A tyrosine that offers a binder both its side chain and its backbone stands out at this site on the thiamine pyrophosphate enzyme N-terminal TPP-binding domain-containing protein from Pentapetalae. It lies near the end of a largely hydrophobic helix face, with a set of strands alongside.

Target sequence: MKGGWQWPSGSPPNSAPMADTDPETPNSQDSNNPLVDGNILVAKALARAGVSHMFGVVGIPVTSLANRAVALGIRFIAFHNEQSAGYAASAYGYLTGRPGILLTVSGPGCVHGLAGVSNAAVNTWPMVMISGSCDQKDVGRGDFQELDQVAAVKPFSKFSAKATDIKEIPNCVFTVLDRATSGRPGGCYLDIPSDVLHQTVTESEAEKLLIDAENRRKQEVIETAWIL

Starting minibinder, 83 residues: GLAERVRRLEHMTQQLEDELRGDLEPDLAEAMANIIEIIGKEVVEAGKADDVSPALKRRIAAIAARIQRLLPEVRAKIARLRQ

Backbone model:
């Protein structure tokens, strides 16, 4: 007997990775320095920040990001709808003190996730919603699920940002995570256009970007603790 | 720290119990049940550390037992309401 408590039968909701495969891996890889896309770089930044859980809806179109996060040991917890996933992400923030991560699709999915972001903002619970958006070159063309998502989310969030280049991704991720917890905690938003998610850098450059962003983050924490 | 996470887990578990006895909203209750289960597992595992006080270990055992009893009831009610 090992302590007496067992979870109820059935799988916990810390569920399966997405079954879908990313149809594109960069083909011009150097075996010593392969290419890394924006999806992998976001996942790596989350993992380096100590993110262990991510919340979202089954079958979301940002499946590549979710699969990359799962490959790095982040558990993706699936829900029937974005409102429930958003509540769970905000409650995770309350229960752990670490930002709950909500992953949503562009357009209607982002709008449905606002309930969670608003709940986190009202209750001062740390949370970050990450959403894909249309390609930067297609803004204003009425692409499928197009929405000015930063403008739509801003009134309901503590802080919102948009990554406009793959090299910004590590700093953007660390910034929204830190803003979700610093001072009065709240719901924050990170928008990453689809074309930015498909941009690439070499693995060695990705590692440098992650290390530089992590070092900048550590310096900011020291300065904030000094003021507090 | 671990004691604060246990306190918050107890608070949210009480809220879910109140939902069970009242007008349970199935999607909210399912989200609450799922996050309580996830964090409950983490708290139980963290409670095994040698530097965790006996009093805190007992508190963790108590909340784990409470969660174990509560979640099946909540999930059964959700299933009935979704029929």
């Amino acid at each position: 007997m090992k302590g007496g408590w067992q979870w109820p039968s059935g799988s916990p909701p810390n569920s399966a990775p997405m079954a879908d495969t990313d149809p594109e891996t960069p083909n011009s890889q150097d075996s010593n320095n392969p290419l890394v896309d924006g999806n992998i770089l976001v996942a790596k930044a989350l993992a380096r920040a100590g993110v262990s859980h991510m919340f979202g809806v089954v079958g979301i179109p940002v499946t590549s990001l979710a699969n990359r996060a799962v490959a790095l040991g982040i558990r993706f917890i699936a829900f029937h709808n974005e409102q429930s996933a958003g509540y769970a992400a905000s409650a995770y923030g309350y229960l752990t003190g670490r930002p709950g991560i909500l992953l949503t699709v562009s357009g209607p999915g982002c709008v449905h996730g606002l309930a969670g972001v608003s709940n986190a903002a009202v209750n001062t619970w740390p949370m970050v919603m990450i959403s894909g958006s249309c390609d930067q070159k297609d803004v204003g063309r009425g692409d499928f699920q197009e929405l000015d998502q930063v403008a739509a989310v801003k009134p309901f969030s503590k802080f919102s940002a948009k990554a406009t280049d793959i090299k910004e991704i590590p700093n953007c991720v660390f910034t929204v995570l830190d803003r979700a917890t610093s001072g009065r905690p709240g719901g924050c938003y990170l928008d990453i256009p689809s074309d930015v998610l498909h941009q690439t850098v070499t693995e060695s450059e990705a590692e440098k970007l992650l290390i530089d962003a992590e070092n900048r983050r550590k310096q900011e924490v020291i300065e904030t603790a000094w003021i507090l | 720290g671990l004691a604060e996470r246990v306190r918050r887990l107890e608070h949210m578990t009480q809220q879910l119990e109140d939902e069970l006895r009242g007008d349970l909203e199935p999607d909210l209750a399912e989200a609450m049940a799922n996050i309580i289960e996830i964090i409950g597992k983490e708290v139980v595992e963290a409670g095994k550390a040698d530097d965790v006080s006996p009093a805190l270990k007992r508190r963790i055992a108590a909340i784990a037992a409470r969660i174990q009893r509560l979640l099946p009831e909540v999930r059964a009610k959700i299933a009935r309401l979704r029929q």

Nothing here rests on measurement; every structure and every effect on binding is predicted.

In the starting design, binder helix 1 meets that tyrosine, Y94, through R8, H11 and M12. Helix 2 runs along the target helix from S84 to T96 and also covers the target's strand residues H53, F55, I77 and F79. Each mutant makes one change to the binder and is compared with the reference, the best design up to that point.

## Mutant 1: I39K

I39, on binder helix 2, rests against target Y92, L95 and T96. Changing it to lysine is predicted to be strongly deleterious, and the starting design remains the reference. The mutant cannot be placed on the target with confidence, probably because a charged group is costly to bury in this mostly nonpolar patch.

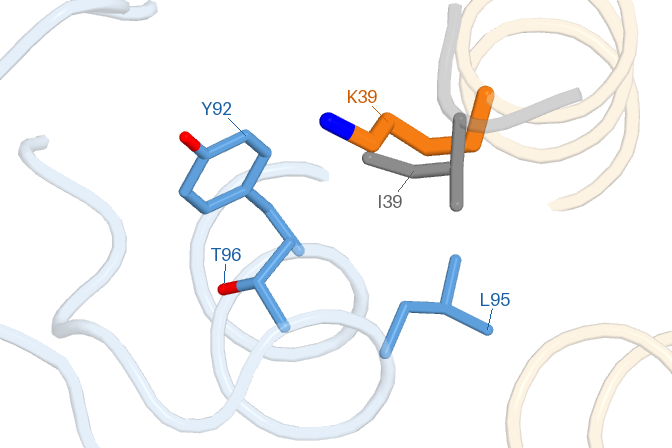
I39K beside target Y92, L95 and T96, with the old side chain gray, the new one orange and target residues blue, as in all close-ups. Each close-up shows one of several predicted models, with close polar atoms joined by dashes; only those that persist from model to model count as bonds in the text.

## Mutant 2: A64V

A64V enlarges a helix 3 residue that has no consistent contact with the target in the reference. The change is predicted to be neutral and is not kept. The binder shifts its position, but valine finds no lasting partner either, which may be why the extra bulk matters little.

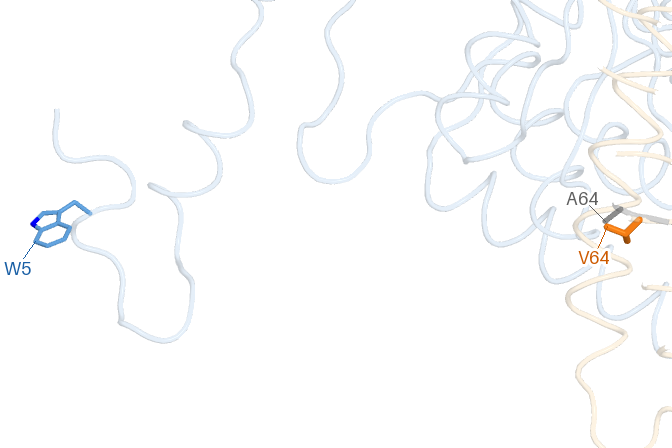
A64V shown with target W5.

## Mutant 3: I35F

In the middle of helix 2, I35 sits among target F55, A91, Y92 and L95. With phenylalanine here, the mutant underperforms in silico, so isoleucine stays. No reliable binding mode emerges. A rigid aromatic ring may be hard to fit between the binder helix and this part of the target.

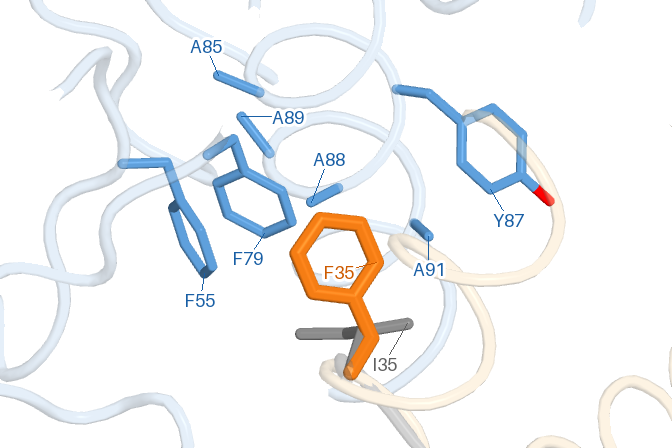
I35F laid onto the reference pose, near target F55, F79, Y87, A88 and A91.

## Mutant 4: A31G

A31G removes the helix 2 methyl group that lies against target F79 and S84. The mutant is expected to be a much stronger binder and becomes the reference.

Glycine only grazes target F79, S84, Y87 and A88, but contacts appear elsewhere: binder R5 with target T96, binder M12 with target W125, and binder D27 with target Q83. Although glycine usually costs helix stability, it plausibly lets the binder settle closer here.

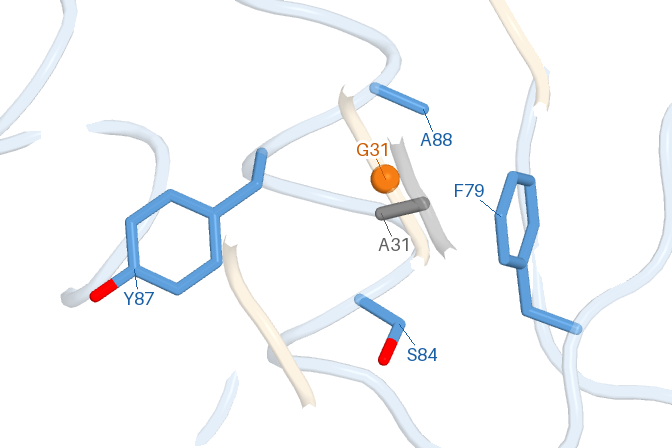
A31G among target F79, S84, Y87 and A88.

## Mutant 5: E30L

In the new reference, E30 on helix 2 leans on target S84 and hydrogen-bonds to it. Leucine in its place is computed to be highly unfavorable and is not carried forward. It still touches S84, but its side chain cannot hydrogen-bond, and the bond from binder R82 to the same serine also disappears. The serine seems to need polar partners.

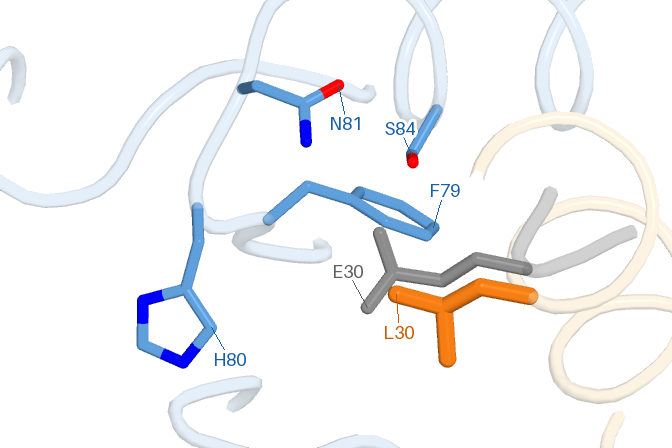
E30L with target F79, H80, N81 and S84.

## Mutant 6: M12L

M12 reaches from helix 1 to target A91, Y94, L95 and W125. The leucine mutant outperforms the reference in silico and replaces it, giving A31G/M12L. Leucine keeps Y94, L95 and W125 while giving up A91, so added contact does not explain the gain. One possibility is that the less flexible leucine loses less freedom on binding.

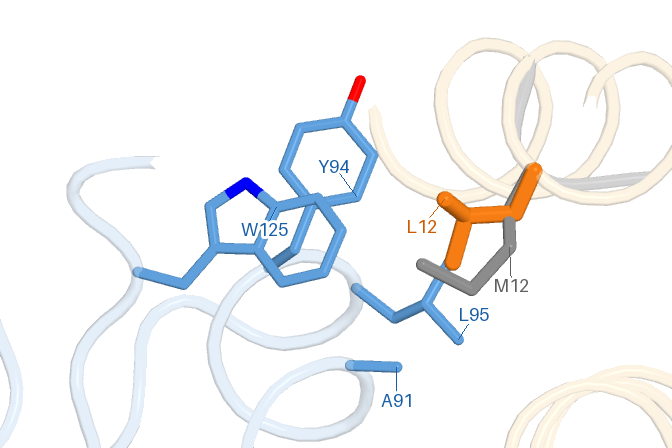
M12L against target A91, Y94, L95 and W125.

## Mutant 7: N34A

N34A trims a helix 2 side chain that lies on target F79. The predicted effect is neutral, and the reference keeps asparagine. Alanine still reaches F79, while neighboring binder I35 trades target A88 for A91. The amide group appears to contribute little.

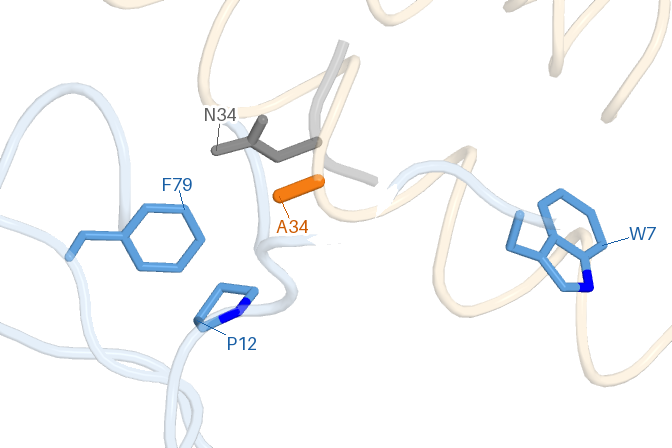
N34A with target W7, P12 and F79.

## Mutant 8: L9R

L9 on helix 1 makes a leucine-to-leucine contact with target L95. The arginine mutant is expected to be a far weaker binder and is set aside. Its modelled complex is too uncertain to read contacts from, but a long, charged side chain is likely a poor partner for the nonpolar L95.

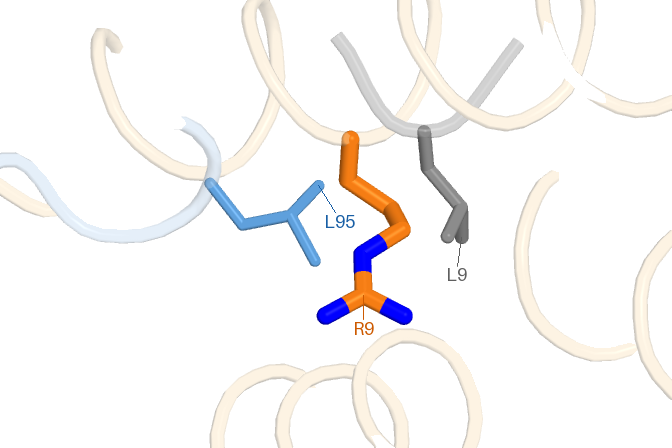
L9R next to target L95.

## Mutant 9: I38V

I38V shortens a helix 2 residue that touches I77 on a target strand. The mutant performs about like the reference in silico and is not adopted. Valine only brushes target H53, R75 and I77. Meanwhile binder R8 gains contact with target L95, and binder E37 and K41 with target W7, which may offset the looser packing.

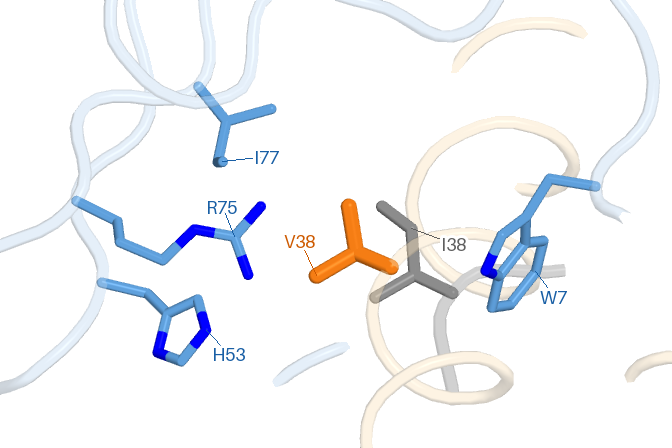
I38V with target W7, H53, R75 and I77.

## Mutant 10: L12Q

L12Q puts a polar amide where the helix 1 leucine meets target Y94, L95 and W125. This change is predicted to be severely deleterious, and leucine is retained. The binder has no dependable placement. Since glutamine is close in size to both leucine and methionine, the likelier problem is burying its amide among hydrophobic side chains.

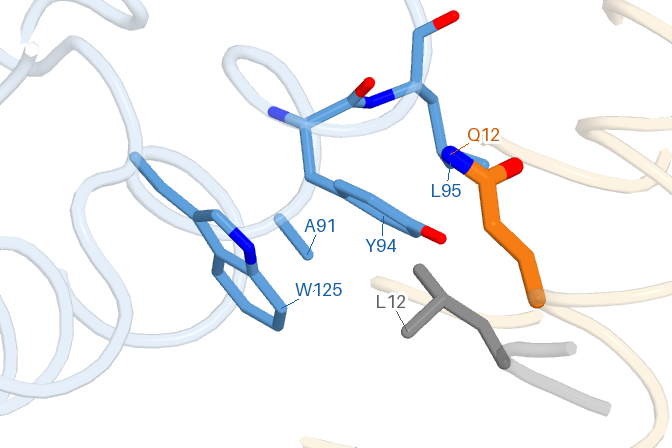
L12Q overlaid on the reference pose, with target A91, Y94, L95 and W125.

## Mutant 11: L9W

L9W exchanges the helix 1 leucine facing target L95 for a large aromatic residue. In silico the mutant underperforms by a wide margin, leaving the reference unchanged. No trustworthy complex is obtained. Tryptophan and arginine differ in chemistry but are both larger than leucine, which suggests that space is limited here.

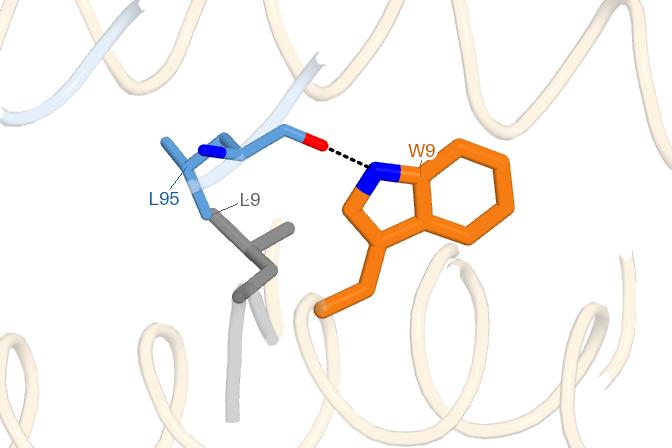
L9W beside target L95.

## Mutant 12: I35L

Binder I35 now contacts target F55, A88, Y92 and L95, and I35L moves its branch point without altering its volume. The change is computed to be very unfavorable and is dropped.

Leucine keeps those partners and adds A91, yet on helix 1, R5 loses target T96 and L12 loses target W125. Bulk farther from the backbone may prop the binder away from the target, so that a local gain in contact costs packing elsewhere.

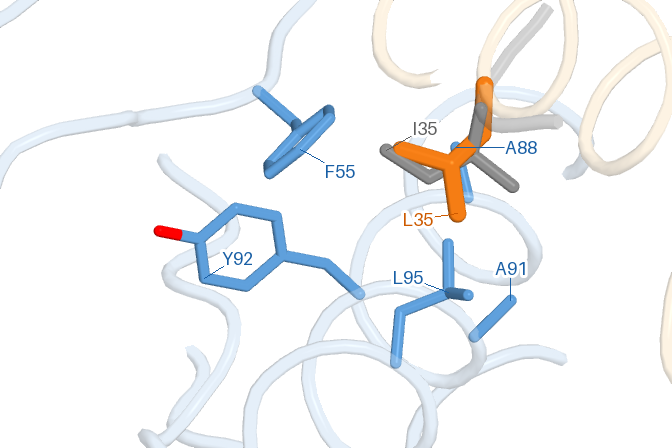
I35L among target F55, A88, A91, Y92 and L95.

## Mutant 13: I35D

I35D brings a short acidic side chain to the same helix 2 position, amid target F55, A88, Y92 and L95. A much weaker binder is expected, and the reference stands. The prediction settles on no clear binding mode. Aspartate would presumably have to shed its water with no positive charge to compensate, and it is also a poor helix former.

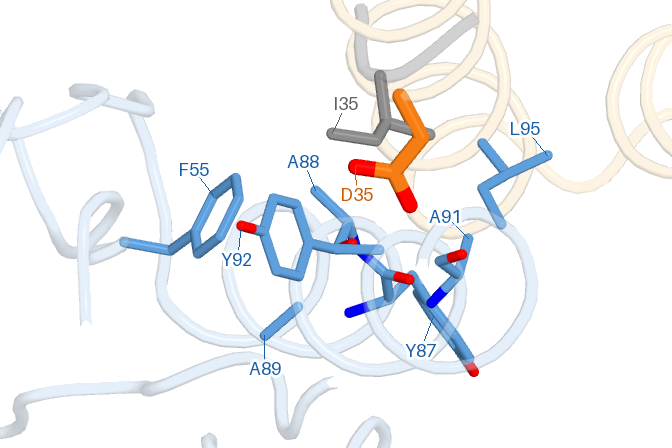
I35D laid onto the reference pose, near target F55, A88, A91, Y92 and L95.

## Mutant 14: R8I

R8 on helix 1 lies along target Y94 and hydrogen-bonds to its backbone. Replacing it with isoleucine is predicted to be highly deleterious, so arginine remains. The mutant's position on the target is uncertain. Isoleucine offers nonpolar surface but no side-chain donor, and losing the backbone hydrogen bond is a likely cause.

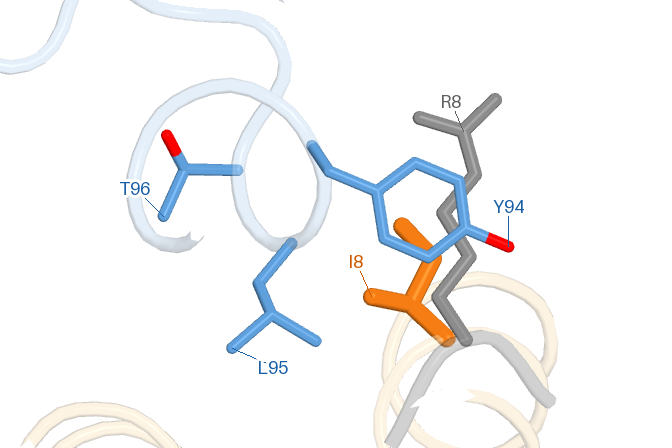
R8I superimposed on the reference pose, with target Y94, L95 and T96.

## Mutant 15: L12I

L12I swaps the helix 1 leucine that touches target Y94, L95 and W125 for its β-branched isomer. The computed effect is unfavorable, and the change is not kept. Isoleucine holds Y94 and L95 and picks up A91, but misses W125, which both methionine and leucine reach. Binder E42 also loses its hydrogen bond to target H53. Shape apparently matters here along with hydrophobicity.

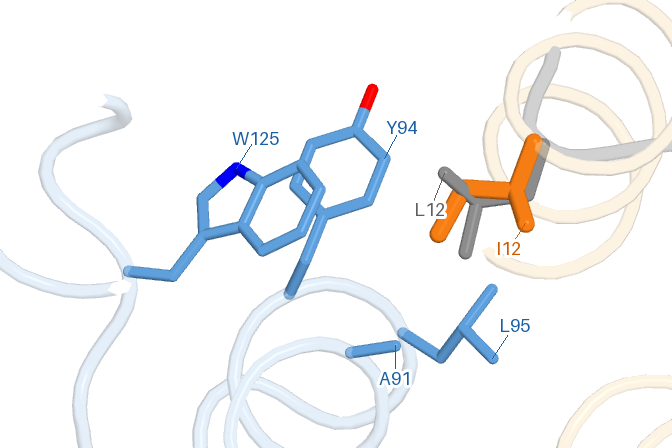
L12I against target A91, Y94, L95 and W125.

## Mutant 16: I35A

I35A leaves only a methyl group where the helix 2 isoleucine meets target F55, A88, Y92 and L95. The change is predicted to be beneficial, and A31G/M12L/I35A becomes the reference.

Alanine sits on target A91 and Y92, and the binder shifts: its R8 gains target L95 and its L12 gains target A91. Binder D27 now hydrogen-bonds to target S84 through its side chain instead of its backbone, while the bond from binder E42 to target H53 is lost. A small nonpolar residue probably lets helix 1 close onto the target.

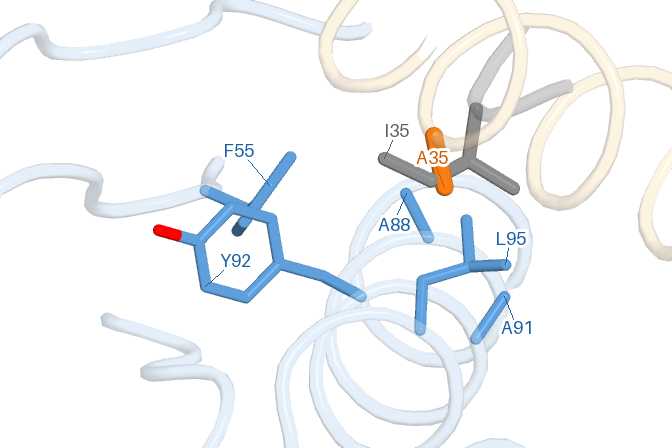
I35A with target F55, A88, A91, Y92 and L95.

## Mutant 17: L71K

L71 on helix 3 touches W5 in the target's N-terminal loop. Lysine here is computed to be neither favorable nor unfavorable, and leucine stays. The binder moves, and the lysine makes no persistent contact with the target. This particular contact with the loop seems dispensable.

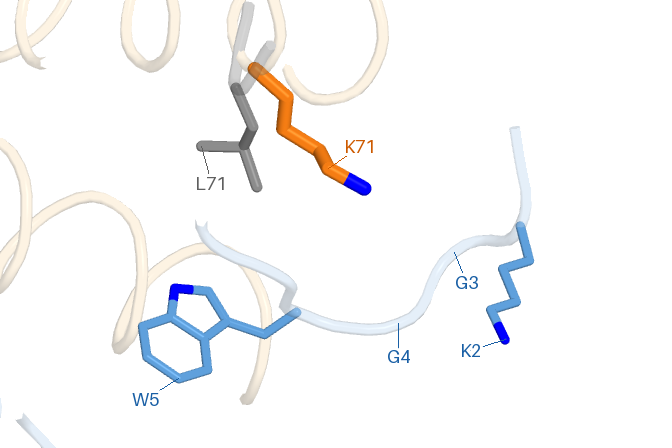
L71K near target K2, G3, G4 and W5.

## Mutant 18: I38E

In this reference, I38 on helix 2 covers target H53, F55 and I77. The glutamate mutant is expected to bind about as well and is not carried forward. It gives up that packing for a salt bridge with target R75, while binder A35 moves from target Y92 to A88. The charge pair may roughly repay the lost hydrophobic contact.

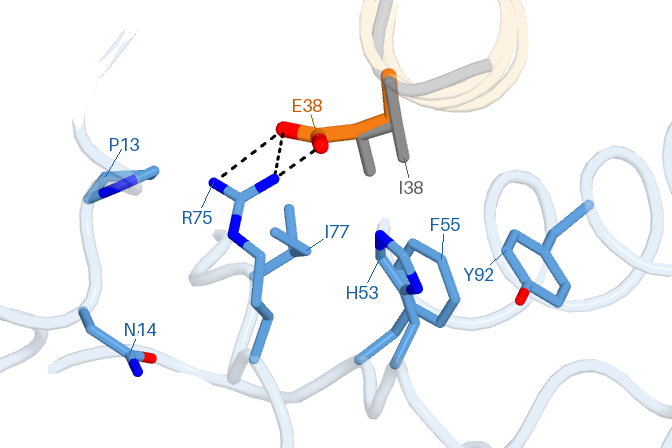
I38E with target H53, F55, R75, I77 and Y92.

## The resulting design

The best design overall is A31G/M12L/I35A. It is expected to be a much stronger binder than the starting design, and its interface is predicted with confidence.

Final sequence: GLAERVRRLEHLTQQLEDELRGDLEPDLAEGMANAIEIIGKEVVEAGKADDVSPALKRRIAAIAARIQRLLPEVRAKIARLRQ

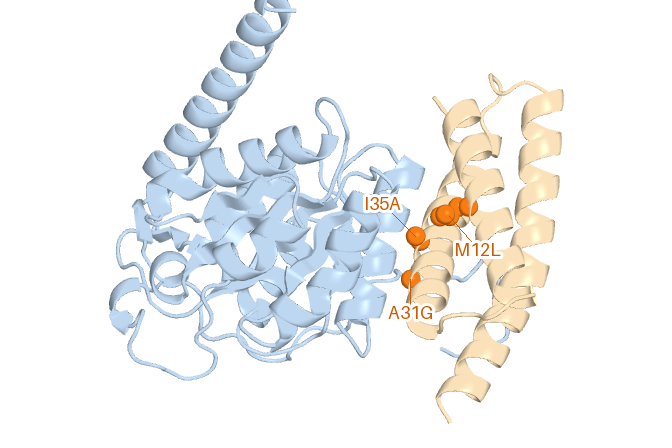
The whole final complex, with the target pale blue, the binder pale orange and the side chains that differ from the start as orange spheres.

## What this target wants from a binder

The predictions favor medium-sized aliphatic side chains around target L95, supplied by binder L9, L12 and I39. Leucine is the best of the residues tried at position 12, where it also reaches target Y94 and W125. Polar contacts flank this core: binder R8 bonds to the backbone of target Y94, and binder E30 to target S84. Nonpolar replacements at either are computed to be very costly.

Where helix 2 lies against the target helix, the predictions favor small residues, with glycine at binder position 31 and alanine at 35. Positions 34, 38, 64 and 71 accept the changes tried with little predicted effect, and 38 can use either hydrophobic packing or a salt bridge.

The predictions argue against charged or polar groups in the hydrophobic core, large residues at binder position 9, and bulky ones at 35. A side chain that touches more of the target is not necessarily better, since a smaller one may let the rest of the binder fit more closely.